# Designing an antibody against RanBP2

The surface covered by this antibody Fv lies on a domain of the human E3 SUMO-protein ligase RanBP2. It consists of strands and adjoining loops, rich in lysine and arginine, with acidic and nonpolar side chains between them.

Target: GPGSHFEPVVQMPEKVELVTGEEDEKVLYSQRVKLFRFDAEVSQWKERGLGNLKILKNEVNGKLRMLMRREQVLKVCANHWITTTMNLKPLSGSDRAWMWLASDFSDGDAKLEQLAAKFKTPELAEEFKQKFEECQRLLLD

Starting antibody: VH: QVQLVQSGAEVKKPGASVKVSCKASGYTFTSSYISWVRQAPGQGLEWMGVIFGDGDAEYAQKLQGRVTMTTDTSTSTAYMELRSLRSDDTAVYYCARNESTAMDVWGQGTTVTVSS VL: DIQMTQSPSSLSASVGDRVTITCRASEDIDNDLSWYQQKPGKAPKLLIYAASKLQTGVPSRFSGSGSGTDFTLTISSLQPEDFATYYCQQDWSPYTFGQGTKLEIK

Here is the predicted structure of the unmutated complex.
Amino acid sequence: GPGSHFEPVVQMPEKVELVTGEEDEKVLYSQRVKLFRFDAEVSQWKERGLGNLKILKNEVNGKLRMLMRREQVLKVCANHWITTTMNLKPLSGSDRAWMWLASDFSDGDAKLEQLAAKFKTPELAEEFKQKFEECQRLLLD
Amino acid sequence: QVQLVQSGAEVKKPGASVKVSCKASGYTFTSSYISWVRQAPGQGLEWMGVIFGDGDAEYAQKLQGRVTMTTDTSTSTAYMELRSLRSDDTAVYYCARNESTAMDVWGQGTTVTVSS
Amino acid sequence: DIQMTQSPSSLSASVGDRVTITCRASEDIDNDLSWYQQKPGKAPKLLIYAASKLQTGVPSRFSGSGSGTDFTLTISSLQPEDFATYYCQQDWSPYTFGQGTKLEIK
């Protein structure tokens, strides 16, 4: 399974390459963000992690997905396809955050989640929006 | 009515380990995160790490390798273990609930004294 | 790590005074800042989160302001129970606290 995140080096005389499931994917976008998931039971945004949010293109089948791992433990905290019906909405009270709905399978089974990403600057948030929409246009081709 | 109740004071020698418990009540334990913060005598607050609802922990870089944070969801209890103790680990250790990125409820603190 | 610098490190004030405490981040943290009050021998208590939002149960004489790198905690009319040490904390990554501001009775 995917797992480029662990630091425990296998105690072996030779290098072991990690297979993450990303080997056939091109990184189209990568940016350090703080990721949140909306917890409907308490009506609050809960932090899921800090790390690089990536947009990956599968070079064989052309599919695009968002993938994020927590930077310290490298656990997957966002993993979902990009679809043409997704819509980035501003997160209220911030000039550098976007929210969206996705069928996310970072925990294994797909679950409908409200996700939000907070970027370090408004410029970085705008760059994400532009790249995301560019990716949606690619899917329409 | 949300409470975090910590284990009692500890006196340890250098090189030993200490494990502090933090029992939560009054909320759904797995719906929030627990941070650990320490305060050396006469000093400010130092964040040590956080344990997430899925059981994964993230630690302050200074403590990486010496600290382990765990939970027991059946007893709604968080634990922090600090190994290879030094005299400068003498401090009050707090657990605190992270709610919407703020630490809104704190335990009463556990004094750990490390002396030869 | 993001460094948080509080000023002043201590101050003396009288009941009824308006008090301001400042906190500066070493880099832009948007509004990811909290303020805590700590009395001797007690755990810290959350006062303000998201730079300006008052925590439930905290008296309205406390207020927070600022965004980016410069933040202020204000107590509009100091009460006897407000003599304490105050800490700011950024929660972008990793969490770091200011060094504290001790508020003493004059």
């Amino acid at each position: 399974g995917p797992g480029s995140h662990f630091e425990p080096v296998v105690q072996m005389p030779e290098k072991v390459e990690l297979v993450t499931g990303e080997e056939d994917e091109k990184v189209l976008y990568s940016q350090r963000v703080k990721l949140f998931r909306f917890d409907a039971e308490v009506s609050q945004w809960k932090e899921r992690g800090l790390g690089n949010l990536k947009i990956l293109k599968n070079e064989v089948n052309g599919k695009l997905r968002m993938l994020m791992r927590r930077e310290q433990v490298l656990k997957v905290c966002a993993n979902h396809w990009i679809t043409t019906t997704m819509n980035l909405k501003p997160l209220s009270g911030s000039d550098r955050a976007w929210m969206w709905l996705a069928s996310d399978f970072s925990d294994g089974d797909a679950k409908l989640e409200q996700l939000a990403a907070k970027f370090k600057t408004p410029e970085l948030a705008e760059e994400f929006k532009q790249k995301f929409e560019e990716c949606q246009r690619l899917l329409l081709d | 009515q949300v409470q975090l109740v910590q284990s009692g004071a500890e006196v340890k020698k250098p090189g030993a380990s200490v494990k502090v418990s933090c029992k939560a009540s009054g909320y759904t334990f797995t719906s929030s995160y627990i941070s650990w913060v320490r305060q050396a005598p006469g000093q400010g607050l130092e964040w040590m790490g956080v344990i997430f609802g899925d059981g994964d922990a993230e630690y302050a870089q200074k403590l990486q390798g010496r600290v382990t944070m765990t939970t027991d969801t059946s007893t709604s209890t968080a634990y922090m273990e600090l190994r290879s103790l030094r005299s400068d680990d003498t401090a009050v250790y707090y657990c605190a609930r992270n709610e919407s990125t703020a630490m809104d409820v704190w335990g009463q603190g556990t004094t750990v004294t490390v002396s030869s | 790590d993001i460094q948080m610098t509080q000023s002043p490190s201590s101050l003396s004030a009288s009941v009824g005074d308006r008090v301001t405490i400042t906190c500066r981040a070493s880099e832009d943290i948007d509004n990811d800042l909290s303020w805590y009050q700590q009395k001797p021998g007690k755990a810290p208590k959350l006062l303000i989160y998201a730079a300006s939002k008052l925590q439930t149960g905290v008296p309205s004489r406390f207020s927070g302001s600022g965004s980016g790198t410069d933040f202020t905690l204000t107590i509009s009319s100091l009460q006897p129970e407000d003599f304490a040490t105050y800490y700011c904390q950024q929660d972008w990554s990793p969490y770091t606290f200011g060094q504290g501001t001790k508020l003493e009775i004059k």

Numbering runs sequentially along each chain. All structures and binding effects here are predictions from scoring modelled interfaces, not measurements. Each mutant is built on, and compared with, the best design so far, called the parent sequence.

(1) Light-chain S93->L is superior by the score. Both side chains rest against target L50, but leucine probably makes a better nonpolar partner. Light-chain D32 and D91 also gain salt bridges to target K34, although two backbone hydrogen bonds and another salt bridge disappear. The replacement enters the parent sequence.

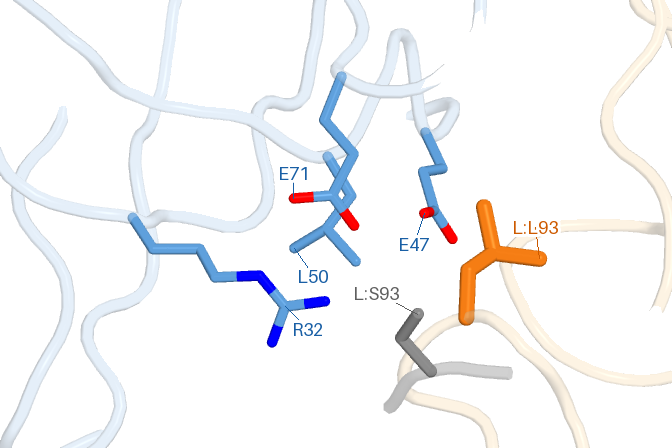
Light-chain S93->L beside target R32, E47, L50 and E71, with the old side chain gray, the new one orange and target residues blue. The close-ups each come from a single predicted structure, whose polar contacts are dashed; the text follows the consensus of the predictions, so the two can differ.

(2) Heavy-chain A57->N / light-chain D28->L / light-chain D32->N is far inferior by the score, and no reliable bound structure emerges. In the parent, the alanine only grazes the target, while D28 pairs with target R96 and D32 with target K34 and K118. Removing two negative charges from this basic patch is a plausible cause.

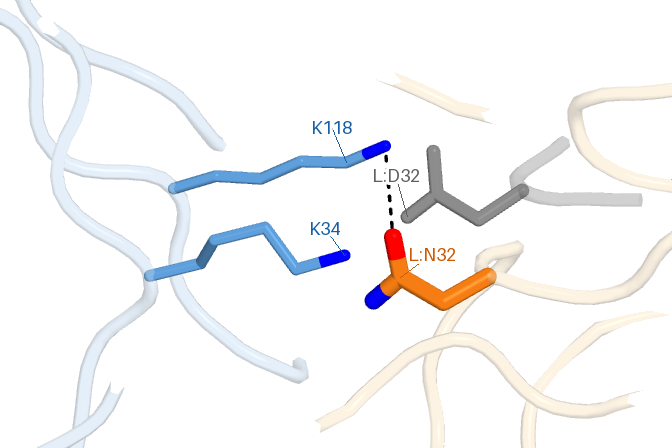
Light-chain D32->N with target K34 and K118.

(3) Heavy-chain Y33->H / heavy-chain D56->S / light-chain Y95->H scores about level with the parent, which is retained. H33 preserves the hydrogen bond to the backbone of target E47 but loses the tyrosine's packing. S56 hydrogen-bonds to target R70 in place of a salt bridge, and H95 gives up a marginal contact with target E47. These lost contacts appear dispensable.

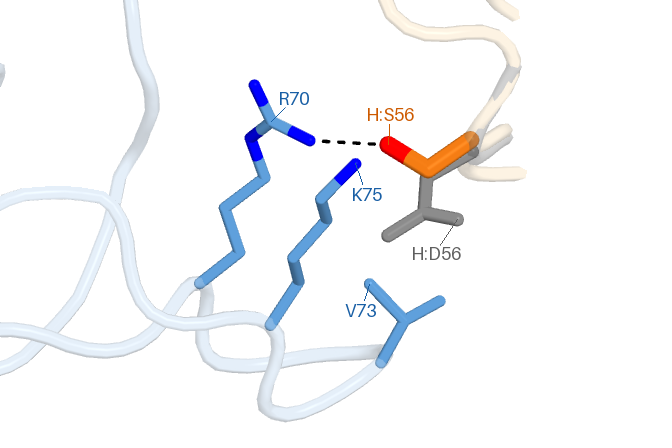
Heavy-chain D56->S with target R70, V73 and K75.

(4) With heavy-chain Y59->F / S100->L, the mutant is far inferior by the score and cannot be placed confidently on the target. Y59 binds target Q72 through its backbone, which phenylalanine could also do. S100 hydrogen-bonds to the backbone of target W45, so the bulkier leucine, lacking a hydroxyl, is the likelier culprit.

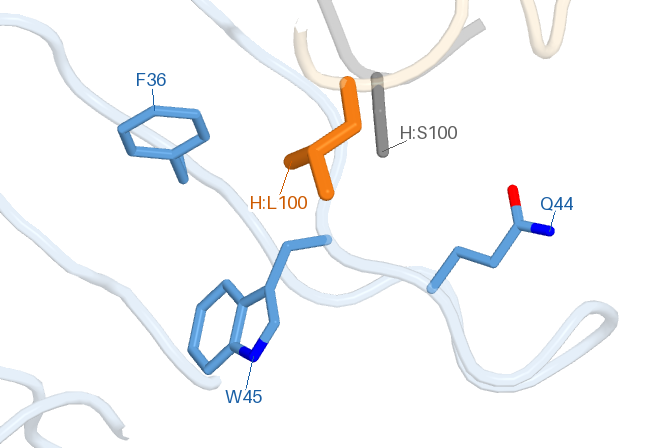
Heavy-chain S100->L with target F36, Q44 and W45.

(5) Heavy-chain D56->V leaves the score essentially unchanged and is not kept. Valine lies against target R70 and K75, whereas aspartate forms a salt bridge with R70. Together with the earlier serine, this suggests that position 56 does not need a charge.

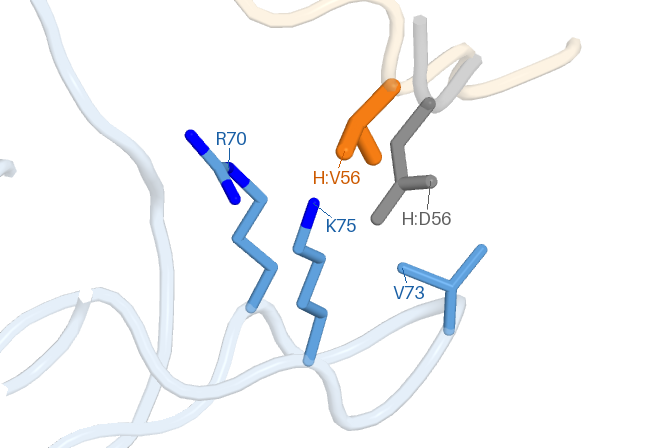
Heavy-chain D56->V with target R70, V73 and K75.

(6) By the score, heavy-chain S31->K / F52->W is superior. Lysine retains the backbone hydrogen bond to target K46 and adds salt bridges to target D39 and E41. Phenylalanine packs only against target R70, while the larger tryptophan also covers E47, R48 and G49. Either gain could explain the result, and both replacements are carried forward.

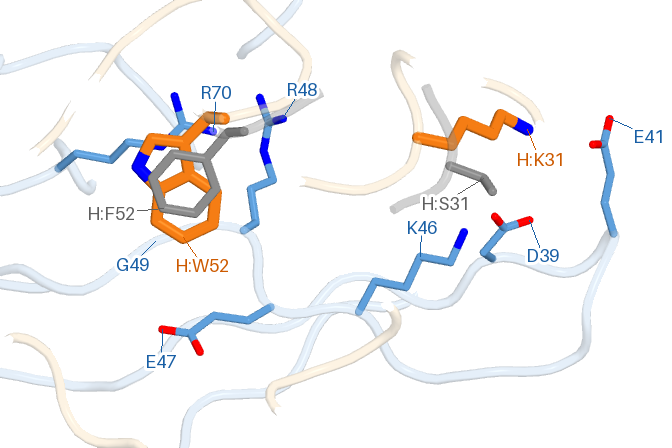
Heavy-chain S31->K / F52->W with target D39, E41, K46, E47, R48, G49 and R70.

(7) Heavy-chain K31->S / W52->S proves far inferior by the score. S31 cannot form the salt bridges to target D39 and E41, and S52 merely brushes target R70, uncovering the strand beneath the tryptophan. Neighboring heavy-chain D54 also loses its salt bridge to R70. Both substituted sites probably contribute.

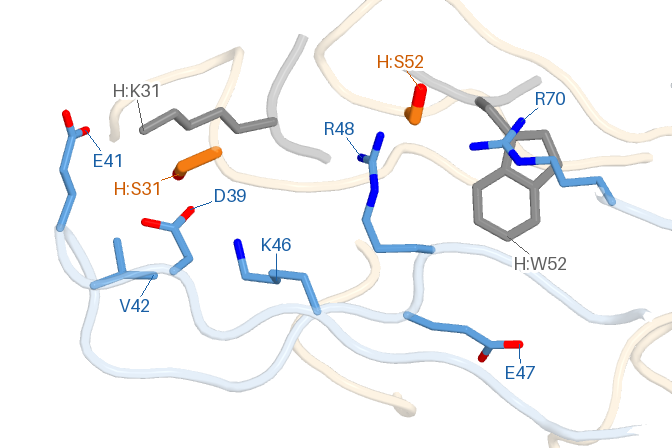
Heavy-chain K31->S / W52->S with target D39, E41, V42, K46, E47, R48 and R70.

(8) Heavy-chain Y33->E / heavy-chain E99->D / light-chain L93->S gives a far inferior score. E33 loses the tyrosine's hydrogen bond and packing with target E47. The shorter D99 still pairs with target K46 but no longer reaches Q44. S93 surrenders the packing on target L50, undoing a replacement that helped on its own, though the other two may add to the loss.

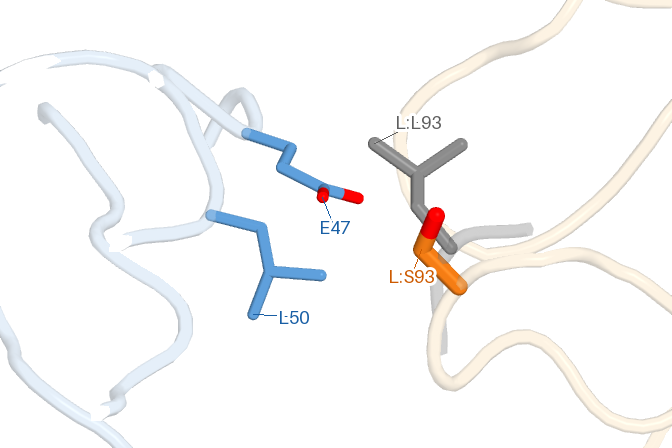
Light-chain L93->S with target E47 and L50.

(9) Heavy-chain E99->K alone is far inferior by the score. Lysine still touches target Q44, but the salt bridge to target K46 is gone. Putting a positive charge near that lysine is the likely problem, so the acid here seems important.

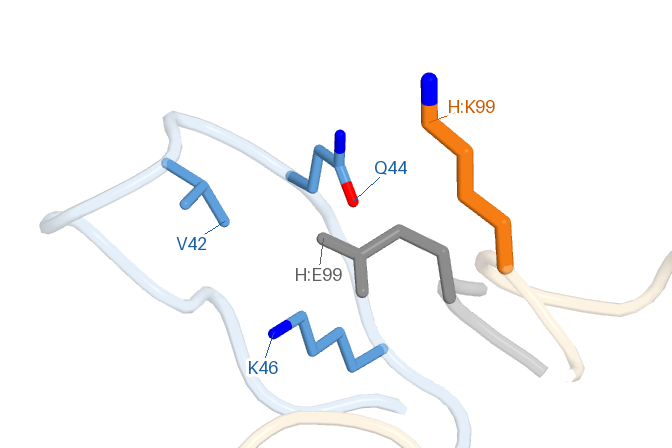
Heavy-chain E99->K with target V42, Q44 and K46.

(10) The score is far inferior for light-chain D28->L / D32->Y, which yields no dependable model of the complex. Neither new side chain can supply the parent's salt bridges to target R96, K34 and K118. This echoes mutant 2, but since both mutants remove both aspartates, their separate importance is unknown.

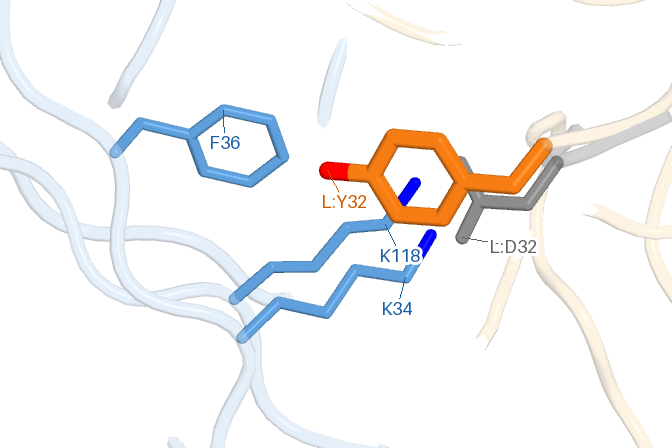
Light-chain D32->Y, laid onto the parent's pose, with target K34, F36 and K118.

(11) Heavy-chain K31->R / T101->I roughly ties with the parent, which stays in place. Arginine maintains the salt bridges to target D39 and E41, suggesting that either basic side chain serves. Isoleucine keeps the threonine's contact with target F36 but loses that with E47.

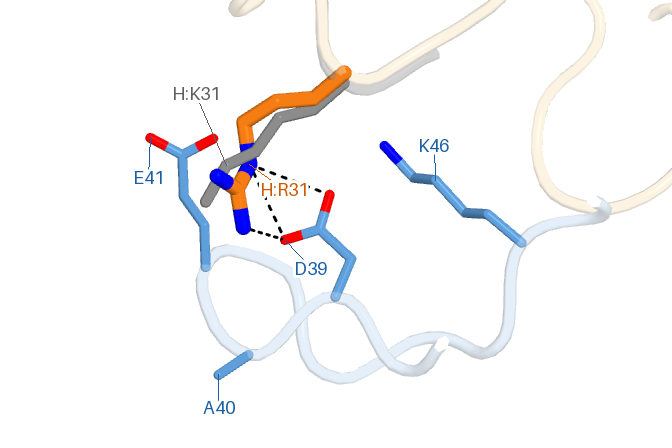
Heavy-chain K31->R with target D39, A40, E41 and K46.

(12) Heavy-chain W52->D / heavy-chain D54->E / light-chain W92->F is, by the score, far inferior. D52 trades broad packing for a salt bridge to target R70. E54 keeps target K75 and switches from R70 to R48, but approaches the like-charged target D107. F92 retains target K34 and L50 while losing K118, F119 and K120. The new salt bridges apparently cannot offset the lost tryptophan packing and the possible repulsion.

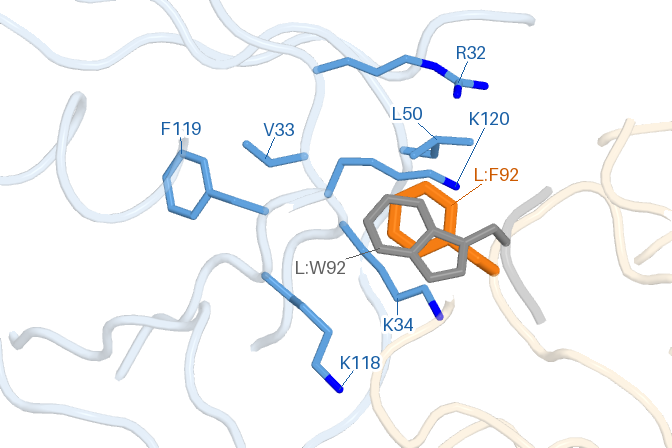
Light-chain W92->F with target R32, V33, K34, L50, K118, F119 and K120.

(13) Heavy-chain Y33->D / heavy-chain S100->T / light-chain D91->R is superior by the score, and all three join the parent sequence. Threonine keeps the serine's hydrogen bond to the target W45 backbone, adds one to the E47 backbone, and packs against F36 and E47. That may drive the gain, since the other contacts do not explain it: D33 scarcely reaches target E47, and R91 loses the salt bridge to target K34, keeping only a backbone hydrogen bond. With aspartate accepted at position 33, an acid there may not be the main trouble in mutant 8.

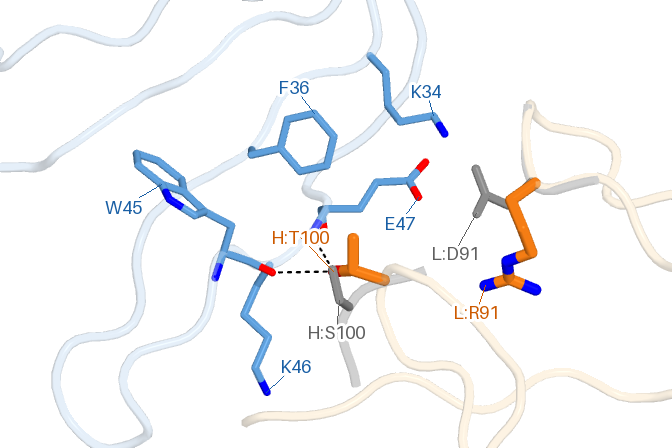
Heavy-chain S100->T / light-chain D91->R with target K34, F36, W45, K46 and E47.

(14) Light-chain R91->Y is inferior by the score. The backbone hydrogen bond to target K34 survives, but heavy-chain T100 loses its packing and hydrogen bond with target E47. Position 91 may therefore act indirectly, by influencing how the neighboring heavy-chain loop sits.

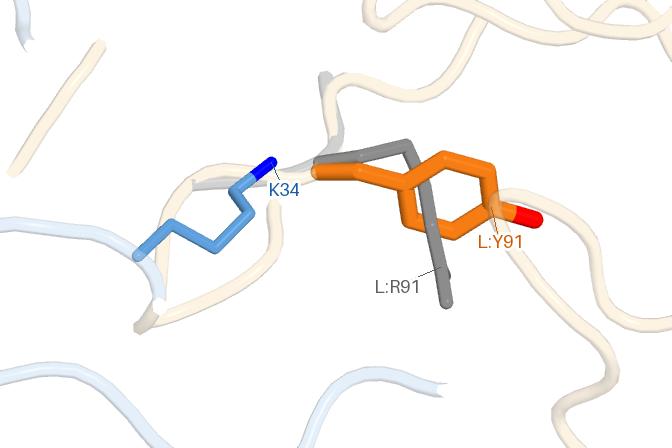
Light-chain R91->Y with target K34.

The best design overall is mutant 13, far superior to the start by the score and with a confidently predicted interface. It carries heavy-chain S31->K / Y33->D / F52->W / S100->T and light-chain D91->R / S93->L.

Final antibody: VH: QVQLVQSGAEVKKPGASVKVSCKASGYTFTKSDISWVRQAPGQGLEWMGVIWGDGDAEYAQKLQGRVTMTTDTSTSTAYMELRSLRSDDTAVYYCARNETTAMDVWGQGTTVTVSS VL: DIQMTQSPSSLSASVGDRVTITCRASEDIDNDLSWYQQKPGKAPKLLIYAASKLQTGVPSRFSGSGSGTDFTLTISSLQPEDFATYYCQQRWLPYTFGQGTKLEIK

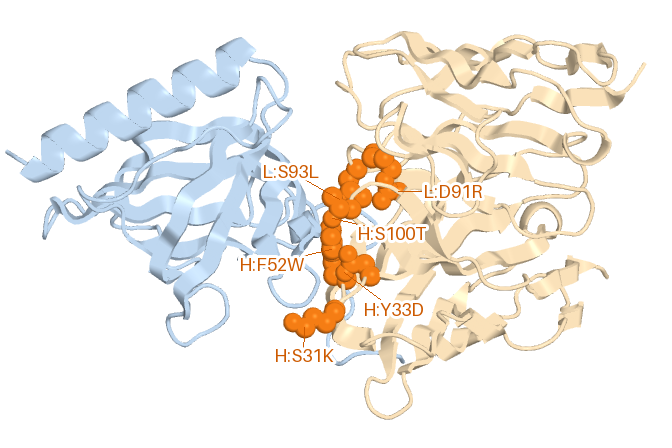
The final complex, with the target pale blue, the antibody pale orange and side chains that differ from the start as orange spheres.

Against this target, the predictions favor well-placed charges around close packing. They favor acids at heavy-chain 99, facing target K46, and at light-chain 28 and 32, facing target R96, K34 and K118. Heavy-chain 31 suits lysine or arginine, opposite target D39 and E41. The preferred packing comes from tryptophan at heavy-chain 52, over target E47 to G49 and R70, tryptophan at light-chain 92, among the target's lysines, and leucine at light-chain 93, on target L50. Heavy-chain 100 appears to want a small hydroxyl-bearing residue, and light-chain 91 fares better with arginine than tyrosine, while heavy-chain 56 is tolerant. The predictions argue against reversing the charge at heavy-chain 99 and, less cleanly because those replacements come in groups, against neutralizing light-chain 28 and 32 together, shrinking the tryptophans, or placing leucine at heavy-chain 100.